# Reading an Antibody Interface Swap by Swap: A Winged Helix-Turn-Helix Protein from Oxalobacteraceae

The target is a winged helix-turn-helix domain-containing protein from Oxalobacteraceae, and the binder is an antibody Fv with a heavy chain (HC) and a light chain (LC).

Target sequence: MPTLRQDATYISFPEILSSVLENSALPALGPFEQRILRTVARAGYDKSRLSVRDLMAMRELGAAATIHSRLKSMQKKGWISLADTEDARRKQVVLTEPALRILDEVGTRIEQTSKNKCL

Starting binder, the first parent sequence: VH: QVQLQQSGPGLVKPSGTLSLTCAVSGASISDGLVISWVRQSPGRGLEWIGGINTEGITDYSPSLKSRVTMSVDQPKNQFSLHLTSVTAADTAVYYCARQDEYLDYWGQGTLVTVSS VL: DIQLTQSPSSLSVSVGDRVTITCRASQAIGYKLAWYQQKPGKAPKLLLYAASTLQSGVPSRFSGSGSGTDFTLTISSLQPEDFATYYCQHYGAGIFFGGGTKVEIK

Here is the predicted structure of the unmutated complex.
Amino acid sequence: MPTLRQDATYISFPEILSSVLENSALPALGPFEQRILRTVARAGYDKSRLSVRDLMAMRELGAAATIHSRLKSMQKKGWISLADTEDARRKQVVLTEPALRILDEVGTRIEQTSKNKCL
Amino acid sequence: QVQLQQSGPGLVKPSGTLSLTCAVSGASISDGLVISWVRQSPGRGLEWIGGINTEGITDYSPSLKSRVTMSVDQPKNQFSLHLTSVTAADTAVYYCARQDEYLDYWGQGTLVTVSS
Amino acid sequence: DIQLTQSPSSLSVSVGDRVTITCRASQAIGYKLAWYQQKPGKAPKLLLYAASTLQSGVPSRFSGSGSGTDFTLTISSLQPEDFATYYCQHYGAGIFFGGGTKVEIK
Repeated sequence: MPTLRQDATYISFPEILSSVLENSALPALGPFEQRILRTVARAGYDKSRLSVRDLMAMRELGAAATIHSRLKSMQKKGWISLADTEDARRKQVVLTEPALRILDEVGTRIEQTSKNKCL
Repeated sequence: QVQLQQSGPGLVKPSGTLSLTCAVSGASISDGLVISWVRQSPGRGLEWIGGINTEGITDYSPSLKSRVTMSVDQPKNQFSLHLTSVTAADTAVYYCARQDEYLDYWGQGTLVTVSS
Repeated sequence: DIQLTQSPSSLSVSVGDRVTITCRASQAIGYKLAWYQQKPGKAPKLLLYAASTLQSGVPSRFSGSGSGTDFTLTISSLQPEDFATYYCQHYGAGIFFGGGTKVEIK
């Protein structure tokens, strides 16, 4: 979990993501969608489950109507999907395979740029 | 370019219902649109009332939640605000605004006066 | 709930002055703060978001700083069109506005 410095990743993320997306089939994300992306990615890394309801309840992230609208947009853009769980009424929000590949490339570029010794 | 056109009556009797409409126009805005309602009065300044998206998901201010209802006519991109049991304290200029995280486009405002 | 306290509530200034307006949040809000300008009879206009990011079309004499609880809007050299009321707004855990700061001609 703490192999990447959180504050350095946060500062560089939008610029590096924009650069990676120049050669990607996935559409660009706005700043709020990027924060949702990082929230979903973090949950996957931590092996936590996040449903649409869980994200909408994250008041620090934003208003529920806005979160819902952005999740729908991100799904339509191909960044996220809904995965079944043992509770059929609760679907997990997960990154799509193309989204995971993009984030792997972003992470690689952040490591190269930062020359960070903290592992 | 996004335009928000407000309409609705400017005078409401005490204990009545305030009803306003916000029509949103512009290219390719039907998906993912979120509209907030904000009011402004000399005594309270700017106050967020609530928001609604094109799917009908709402967020209401806790202080107004018991009296507010919002709805959307999605094919027309037409958003409505209803505030019940109004008093003189509800006299304000009412704005609709497009919400990203913040409010980037605003309607022209509608002065609503609550008076007997 | 989050309260935003703006100061001063008003100030009298001259064209060319450096103007500084503060907004203090009752608890830490990170960078999730916007600034609006409002002229009489008009809707508010977005100036900055994320504490320091200028909205497209806003003159560079406007700048924002701060994080956590203490935020500042600065106008480096006030112009005649800058006489207005300025509001801060938090957009995270809910939507909350400051009480406003009226910038008047001296």

No binder described here was ever made or tested; the structures and the binding effects alike are computed predictions. Binder residues carry an HC or LC label and are numbered sequentially along each chain.

## The CDR-H3 acid and the CDR-L3 loop

The first mutant carried E to W at position 101 of the HC and G to Y at position 92 of the LC. Relative to the parent sequence, this pair greatly weakened the predicted association with the target, so neither swap was kept. In the parent, HC E101, in CDR-H3, lay against target F32 and formed a salt bridge with target R35. LC G92, in CDR-L3, only grazed target R59, G62 and A63. The mutant could not be placed reliably on the target, so its new contacts cannot be read. W could still offer an aromatic face to F32, but it has no negative charge for R35, which may have contributed to the loss. The Y swap came along with it, so the blame cannot be assigned.

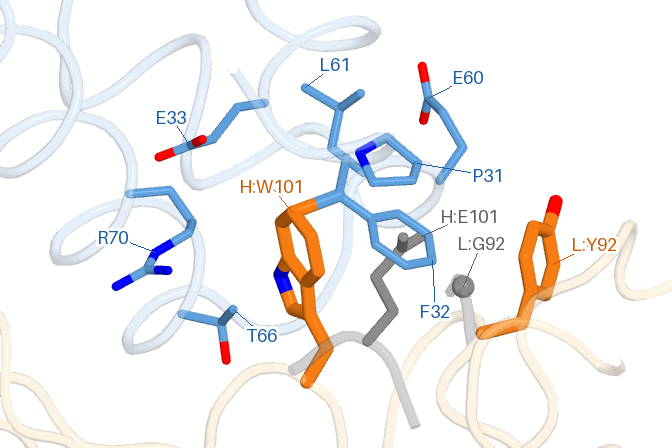
HC E101W and LC G92Y near target residues P31, F32, E33, E60, L61, T66 and R70, with the old side chains in gray, the new ones in orange and the target in blue. In every panel, a dashed line is a polar contact in that particular model; only those that persist from model to model count as bonds in the text.

## CDR-H1 and CDR-H2 over the alanine and serine stretch

The next mutant combined G to A at position 32 of the HC with I to R at position 57 of the HC. With both introduced, the predicted verdict for binding was impairment, and a large one; the parent sequence stayed as it was. HC G32, in CDR-H1, used its backbone to hydrogen-bond target S69 and R70. HC I57, in CDR-H2, rested its greasy side chain on target A65 and H68. Again the model gave no trustworthy placement. A plausible reason is that R put a long, charged group where a compact hydrophobic one had been, although this mutant alone could not clear the A swap.

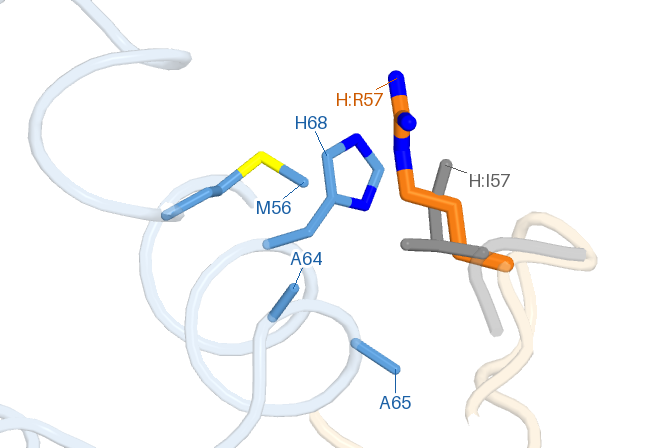
HC I57R near target residues M56, A64, A65 and H68.

Position 32 of the HC was then changed from G to L, together with G to Q at position 92 of the LC. The call from the model: no difference in binding, so the parent sequence was retained. HC L32 kept the backbone hydrogen bonds to target S69 and R70, and its new side chain leaned on R70 and S73. LC Q92 made only slight contact with target R59 and E60. Elsewhere, HC D59 lost its hydrogen bond to the backbone of target A65. The added hydrophobic contact may have been offset by that loss. Since the bulkier L was tolerated at position 32, size there is an unlikely explanation for the previous failure, and suspicion shifts toward I57R.

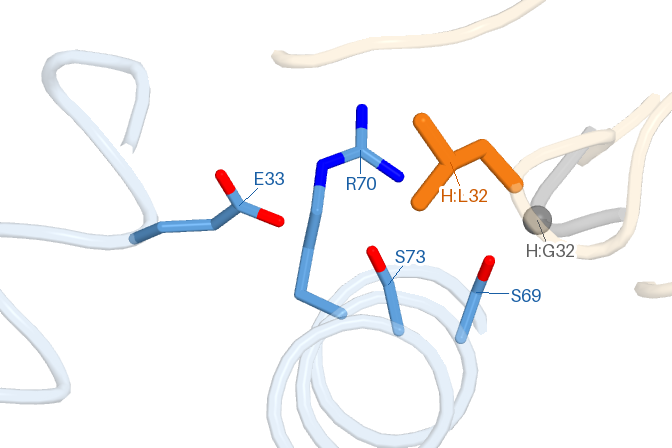
HC G32L near target residues E33, S69, R70 and S73.

## CDR-H2 and CDR-H3 working side by side

Entry G to D at position 51 of the HC with E to P at position 101 of the HC; predicted effect: heavily unfavorable for binding. Both swaps were dropped. HC G51, in CDR-H2, had made no lasting contact with the target, whereas HC E101 still held target F32 and R35. The mutant's placement was too uncertain to interpret. P, like W before it, cannot supply the negative charge that faced R35, which is one likely reason. A buried or strained D at position 51 could also have mattered, and the pair does not separate the two.

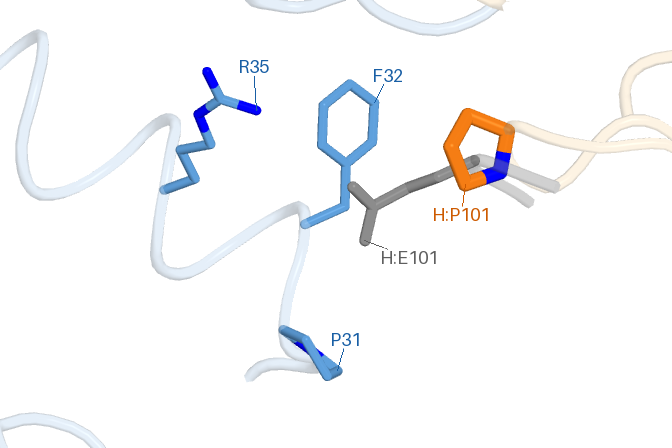
HC E101P near target residues P31, F32 and R35.

Another mutant paired N to L at position 53 of the HC with E to L at position 101 of the HC. Per the model, the pair probably impaired recognition of the target, and severely, so the parent sequence was unchanged. The side chain of HC N53, in CDR-H2, had hydrogen-bonded the backbone of target A65 and also H68. HC E101 had its usual salt bridge to R35. No dependable pose emerged for the mutant. L is hydrophobic and can make neither kind of polar contact, so two anchors were probably lost at once; how much each one cost remains unknown.

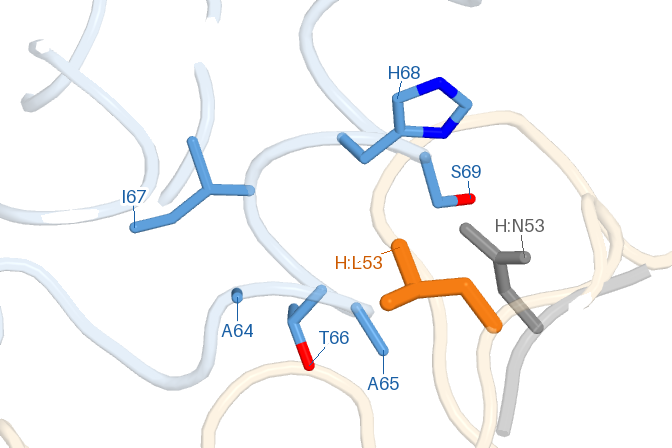
HC N53L, laid onto the earlier design's pose, near target residues A64, A65, T66, I67, H68 and S69.

Next came D to L at position 59 of the HC and D to S at position 100 of the HC. Relative to the parent sequence, they sharply weakened the predicted association with the target and were not carried forward. HC D59, in CDR-H2, touched target A63 and A64, and its side chain hydrogen-bonded the backbone of A64 and A65. HC D100, in CDR-H3, made a salt bridge with target R70. The mutant's position on the target could not be trusted. Both swaps removed a negative charge, and L cannot hydrogen-bond through its side chain, which may explain the damage without showing which position mattered more.

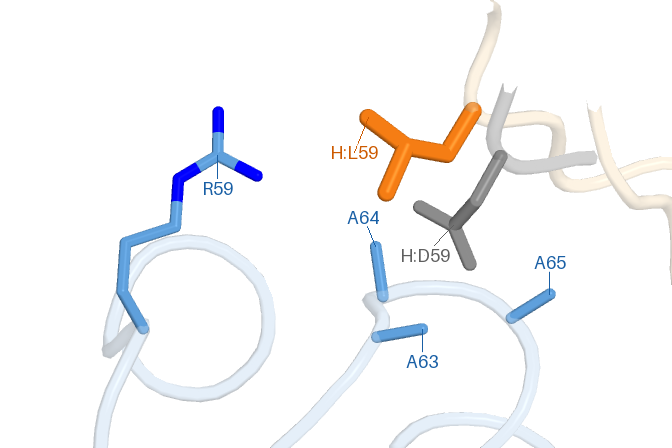
HC D59L near target residues R59, A63, A64 and A65.

Two neighbors in CDR-H2 then changed together: N to I at position 53 of the HC and E to Y at position 55 of the HC. With these introduced, the predicted verdict for binding was a large impairment, and the parent sequence stood. HC N53 had the hydrogen bonds to target A65 and H68 already described, while HC E55 lay against H68. The modelled placement was again unreliable. I, like L, cannot replace the polar contacts of N, which probably hurt. Y at position 55 may have added to the problem, but it was not tried alone.

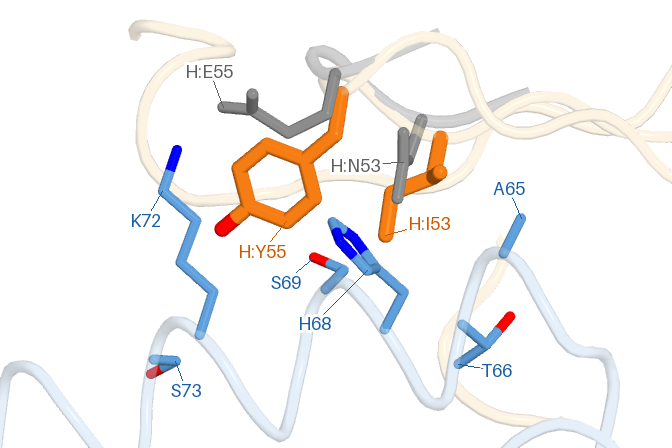
HC N53I and E55Y, laid onto the earlier design's pose, near target residues A65, T66, H68, S69, K72 and S73.

## CDR-H1 and CDR-L1 at opposite edges

This mutant had G to S at position 32 of the HC and K to R at position 32 of the LC. The call from the model: better binding. Both swaps were carried forward into a new parent sequence. HC S32 hydrogen-bonded target S69 and lay against it, and nearby HC N53 gained a hydrogen bond to S69 as well. LC R32 did just what K32 had done, hydrogen-bonding the backbone of target E60 while sitting near the like-charged R35. The small polar S may suit the polar surface at S69, but the two swaps were never separated, so the gain belongs to the pair.

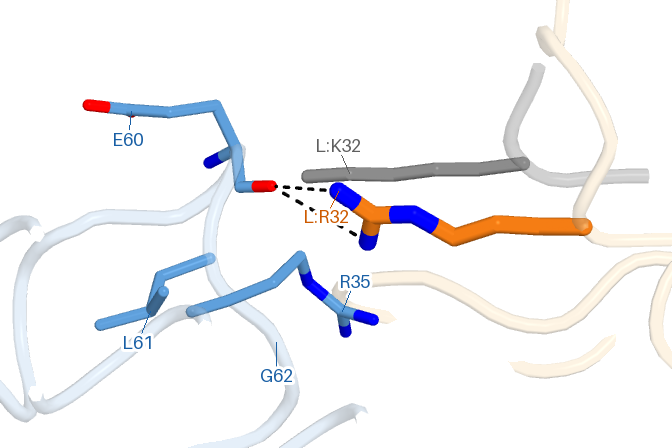
LC K32R near target residues R35, E60, L61 and G62.

## The CDR-H2 acid and the light-chain loops

Entry D to Y at position 59 of the HC with G to A at position 92 of the LC; predicted effect: strongly unfavorable for binding. The new parent sequence was kept. HC D59 still bonded to the backbone of target A64 and A65, and LC G92 lightly touched G62 and A63. The mutant gave no pose worth interpreting. Y is polar but much larger than D and carries no negative charge, so it may have been a poor replacement in this small alanine-lined spot. The A swap cannot be excluded as a contributor.

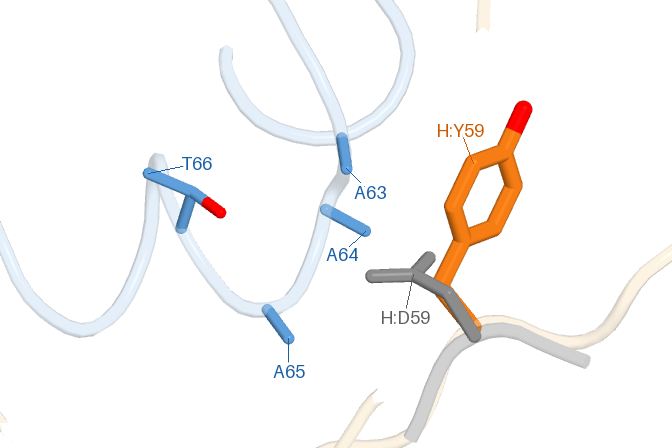
HC D59Y near target residues A63, A64, A65 and T66.

The light chain then received R to Y at position 32 and A to L at position 93. Per the model, this pair probably impaired recognition of the target by a wide margin, and it was discarded. LC Y32 lay against target R35 but gave up the hydrogen bond to the backbone of E60. LC A93, in CDR-L3, had rested on target R59; L93 made only faint contact with R59 and E60. On the heavy chain, V34 lost its contact with A65 while I57 gained one with A64. The larger L may have disturbed a close fit, though the contacts do not divide the loss between the swaps.

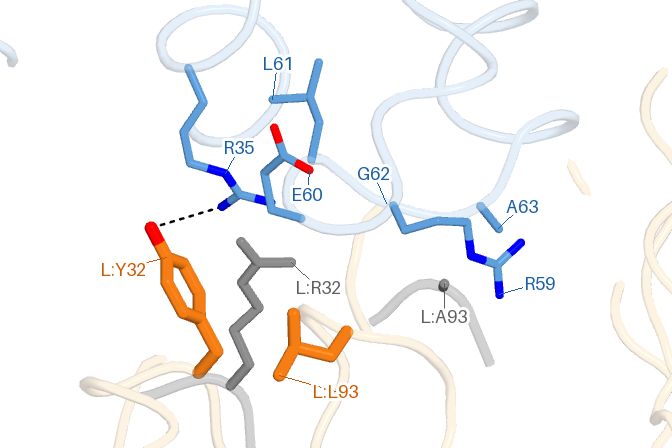
LC R32Y and A93L near target residues R35, R59, E60, L61, G62 and A63.

## Charge at CDR-H3 and CDR-H1

L to I at position 33 of the HC was joined by E to D at position 101 of the HC. Relative to the parent sequence, the pair did not alter the predicted association with the target, and it was not adopted. HC I33, like L33, came only marginally near target S69. HC D101 kept both the contact with F32 and the salt bridge with R35. HC S32 gained a backbone hydrogen bond to R70, and HC V34 shifted from A65 to T66. The retained negative charge probably explains why this swap was tolerated where W, P and L had appeared in failing mutants.

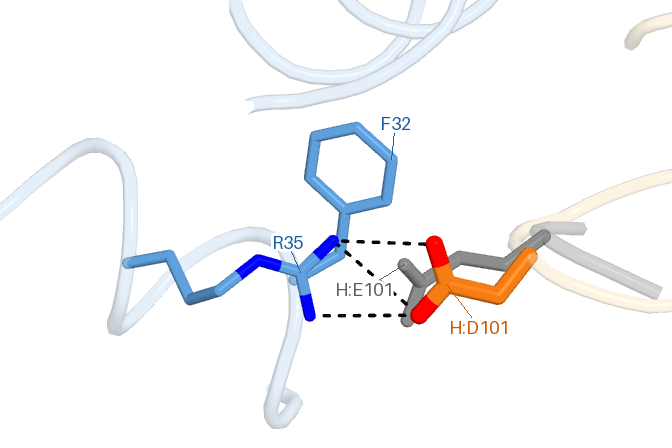
HC E101D near target residues F32 and R35.

The following mutant carried S to D at position 32 of the HC and A to G at position 93 of the LC. With both introduced, the predicted verdict for binding was impairment, plain rather than extreme, and the parent sequence remained. HC D32 stayed on target S69 and added a salt bridge with R70. LC G93 lost the side-chain contact with R59 but formed a hydrogen bond between its backbone and that of R59. On paper these contacts look like a gain, so they do not explain the result.

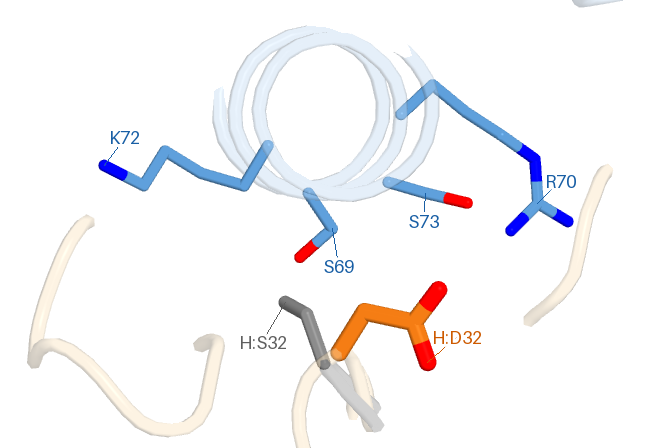
HC S32D near target residues S69, R70, K72 and S73.

## The light-chain rim and the CDR-H2 lysine

Y to S at position 31 of the LC was tried with G to L at position 94 of the LC. The call from the model: better binding, and both swaps entered the parent sequence. Neither Y31 nor S31, in CDR-L1, made a lasting contact with the target. In CDR-L3, G94 had made none either, while L94 just reached target R59. So slight a contact hardly accounts for the improvement, and its cause stays open.

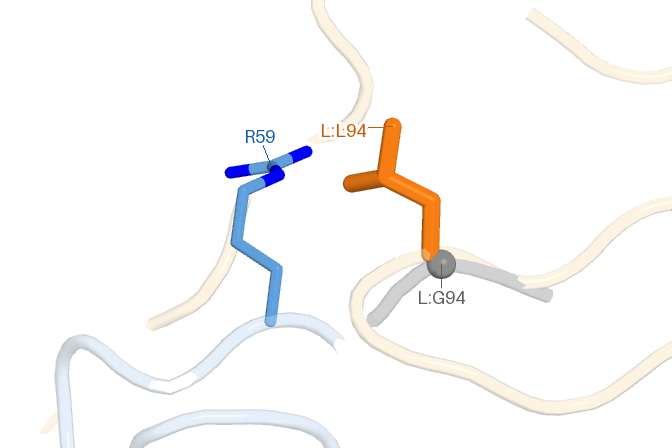
LC G94L near target residue R59.

Finally, entry E to D at position 55 of the HC with R to G at position 32 of the LC; predicted effect: neutral for binding. The swaps were not kept. HC E55 had lain against target H68 and K72; D55 stayed on H68 and formed a salt bridge with K72. LC G32 lost all contact, including the hydrogen bond to the backbone of E60. The new salt bridge may have balanced that loss.

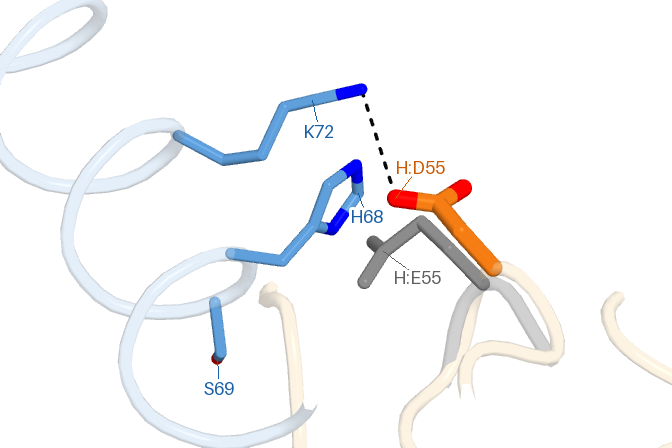
HC E55D near target residues H68, S69 and K72.

## The assembled interface

The best design overall was therefore the last parent sequence, carrying HC G32S with LC Y31S, K32R and G94L. It was predicted to bind far better than the starting design, with moderate confidence in its modelled interface.

Final design: VH: QVQLQQSGPGLVKPSGTLSLTCAVSGASISDSLVISWVRQSPGRGLEWIGGINTEGITDYSPSLKSRVTMSVDQPKNQFSLHLTSVTAADTAVYYCARQDEYLDYWGQGTLVTVSS VL: DIQLTQSPSSLSVSVGDRVTITCRASQAIGSRLAWYQQKPGKAPKLLLYAASTLQSGVPSRFSGSGSGTDFTLTISSLQPEDFATYYCQHYGALIFFGGGTKVEIK

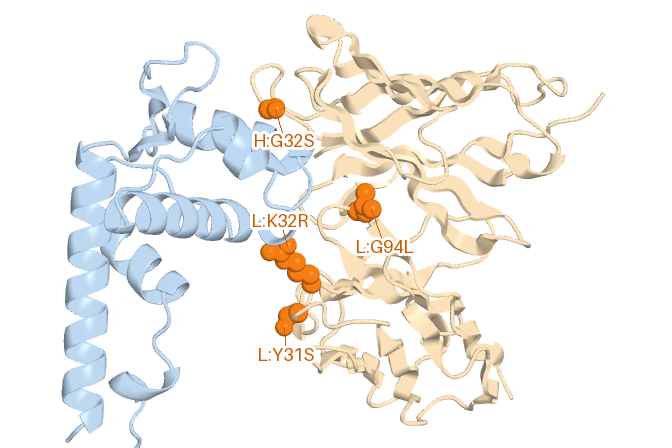
The whole final complex, with the target in pale blue, the binder in pale orange and the side chains that differ from the start as orange spheres.

## What this target wants from a binder

The predictions favor an acid at HC 101, facing target R35 beside F32. D served as well as E, while every mutant with W, P or L there failed, always with a partner swap. They also favor keeping D at HC 59, where L and Y both appeared in failing pairs, and a polar N at HC 53, where L and I did. D at HC 100 pairs with target R70; its only replacement, S, was tested alongside the loss of D59, so its importance is likely but unproven.

Around target A65 and H68, a compact hydrophobic residue such as I at HC 57 looks safer than a charged R. At HC 55, an acid suits the neighborhood of H68 and K72, and Y is a doubtful choice. HC 32 is more permissive: S came with a gain and L was neutral, while D came with a loss despite its extra salt bridge.

On the light chain, the predictions favor leaving the small A at position 93, since both L and G there accompanied losses. Position 32 is less clear: R came with a gain, G was neutral and Y came with a large loss, each beside another swap. The broader lesson is to match the target's positive charges with acids, keep the polar anchors over the alanine stretch, and avoid reading a new contact as proof of better binding.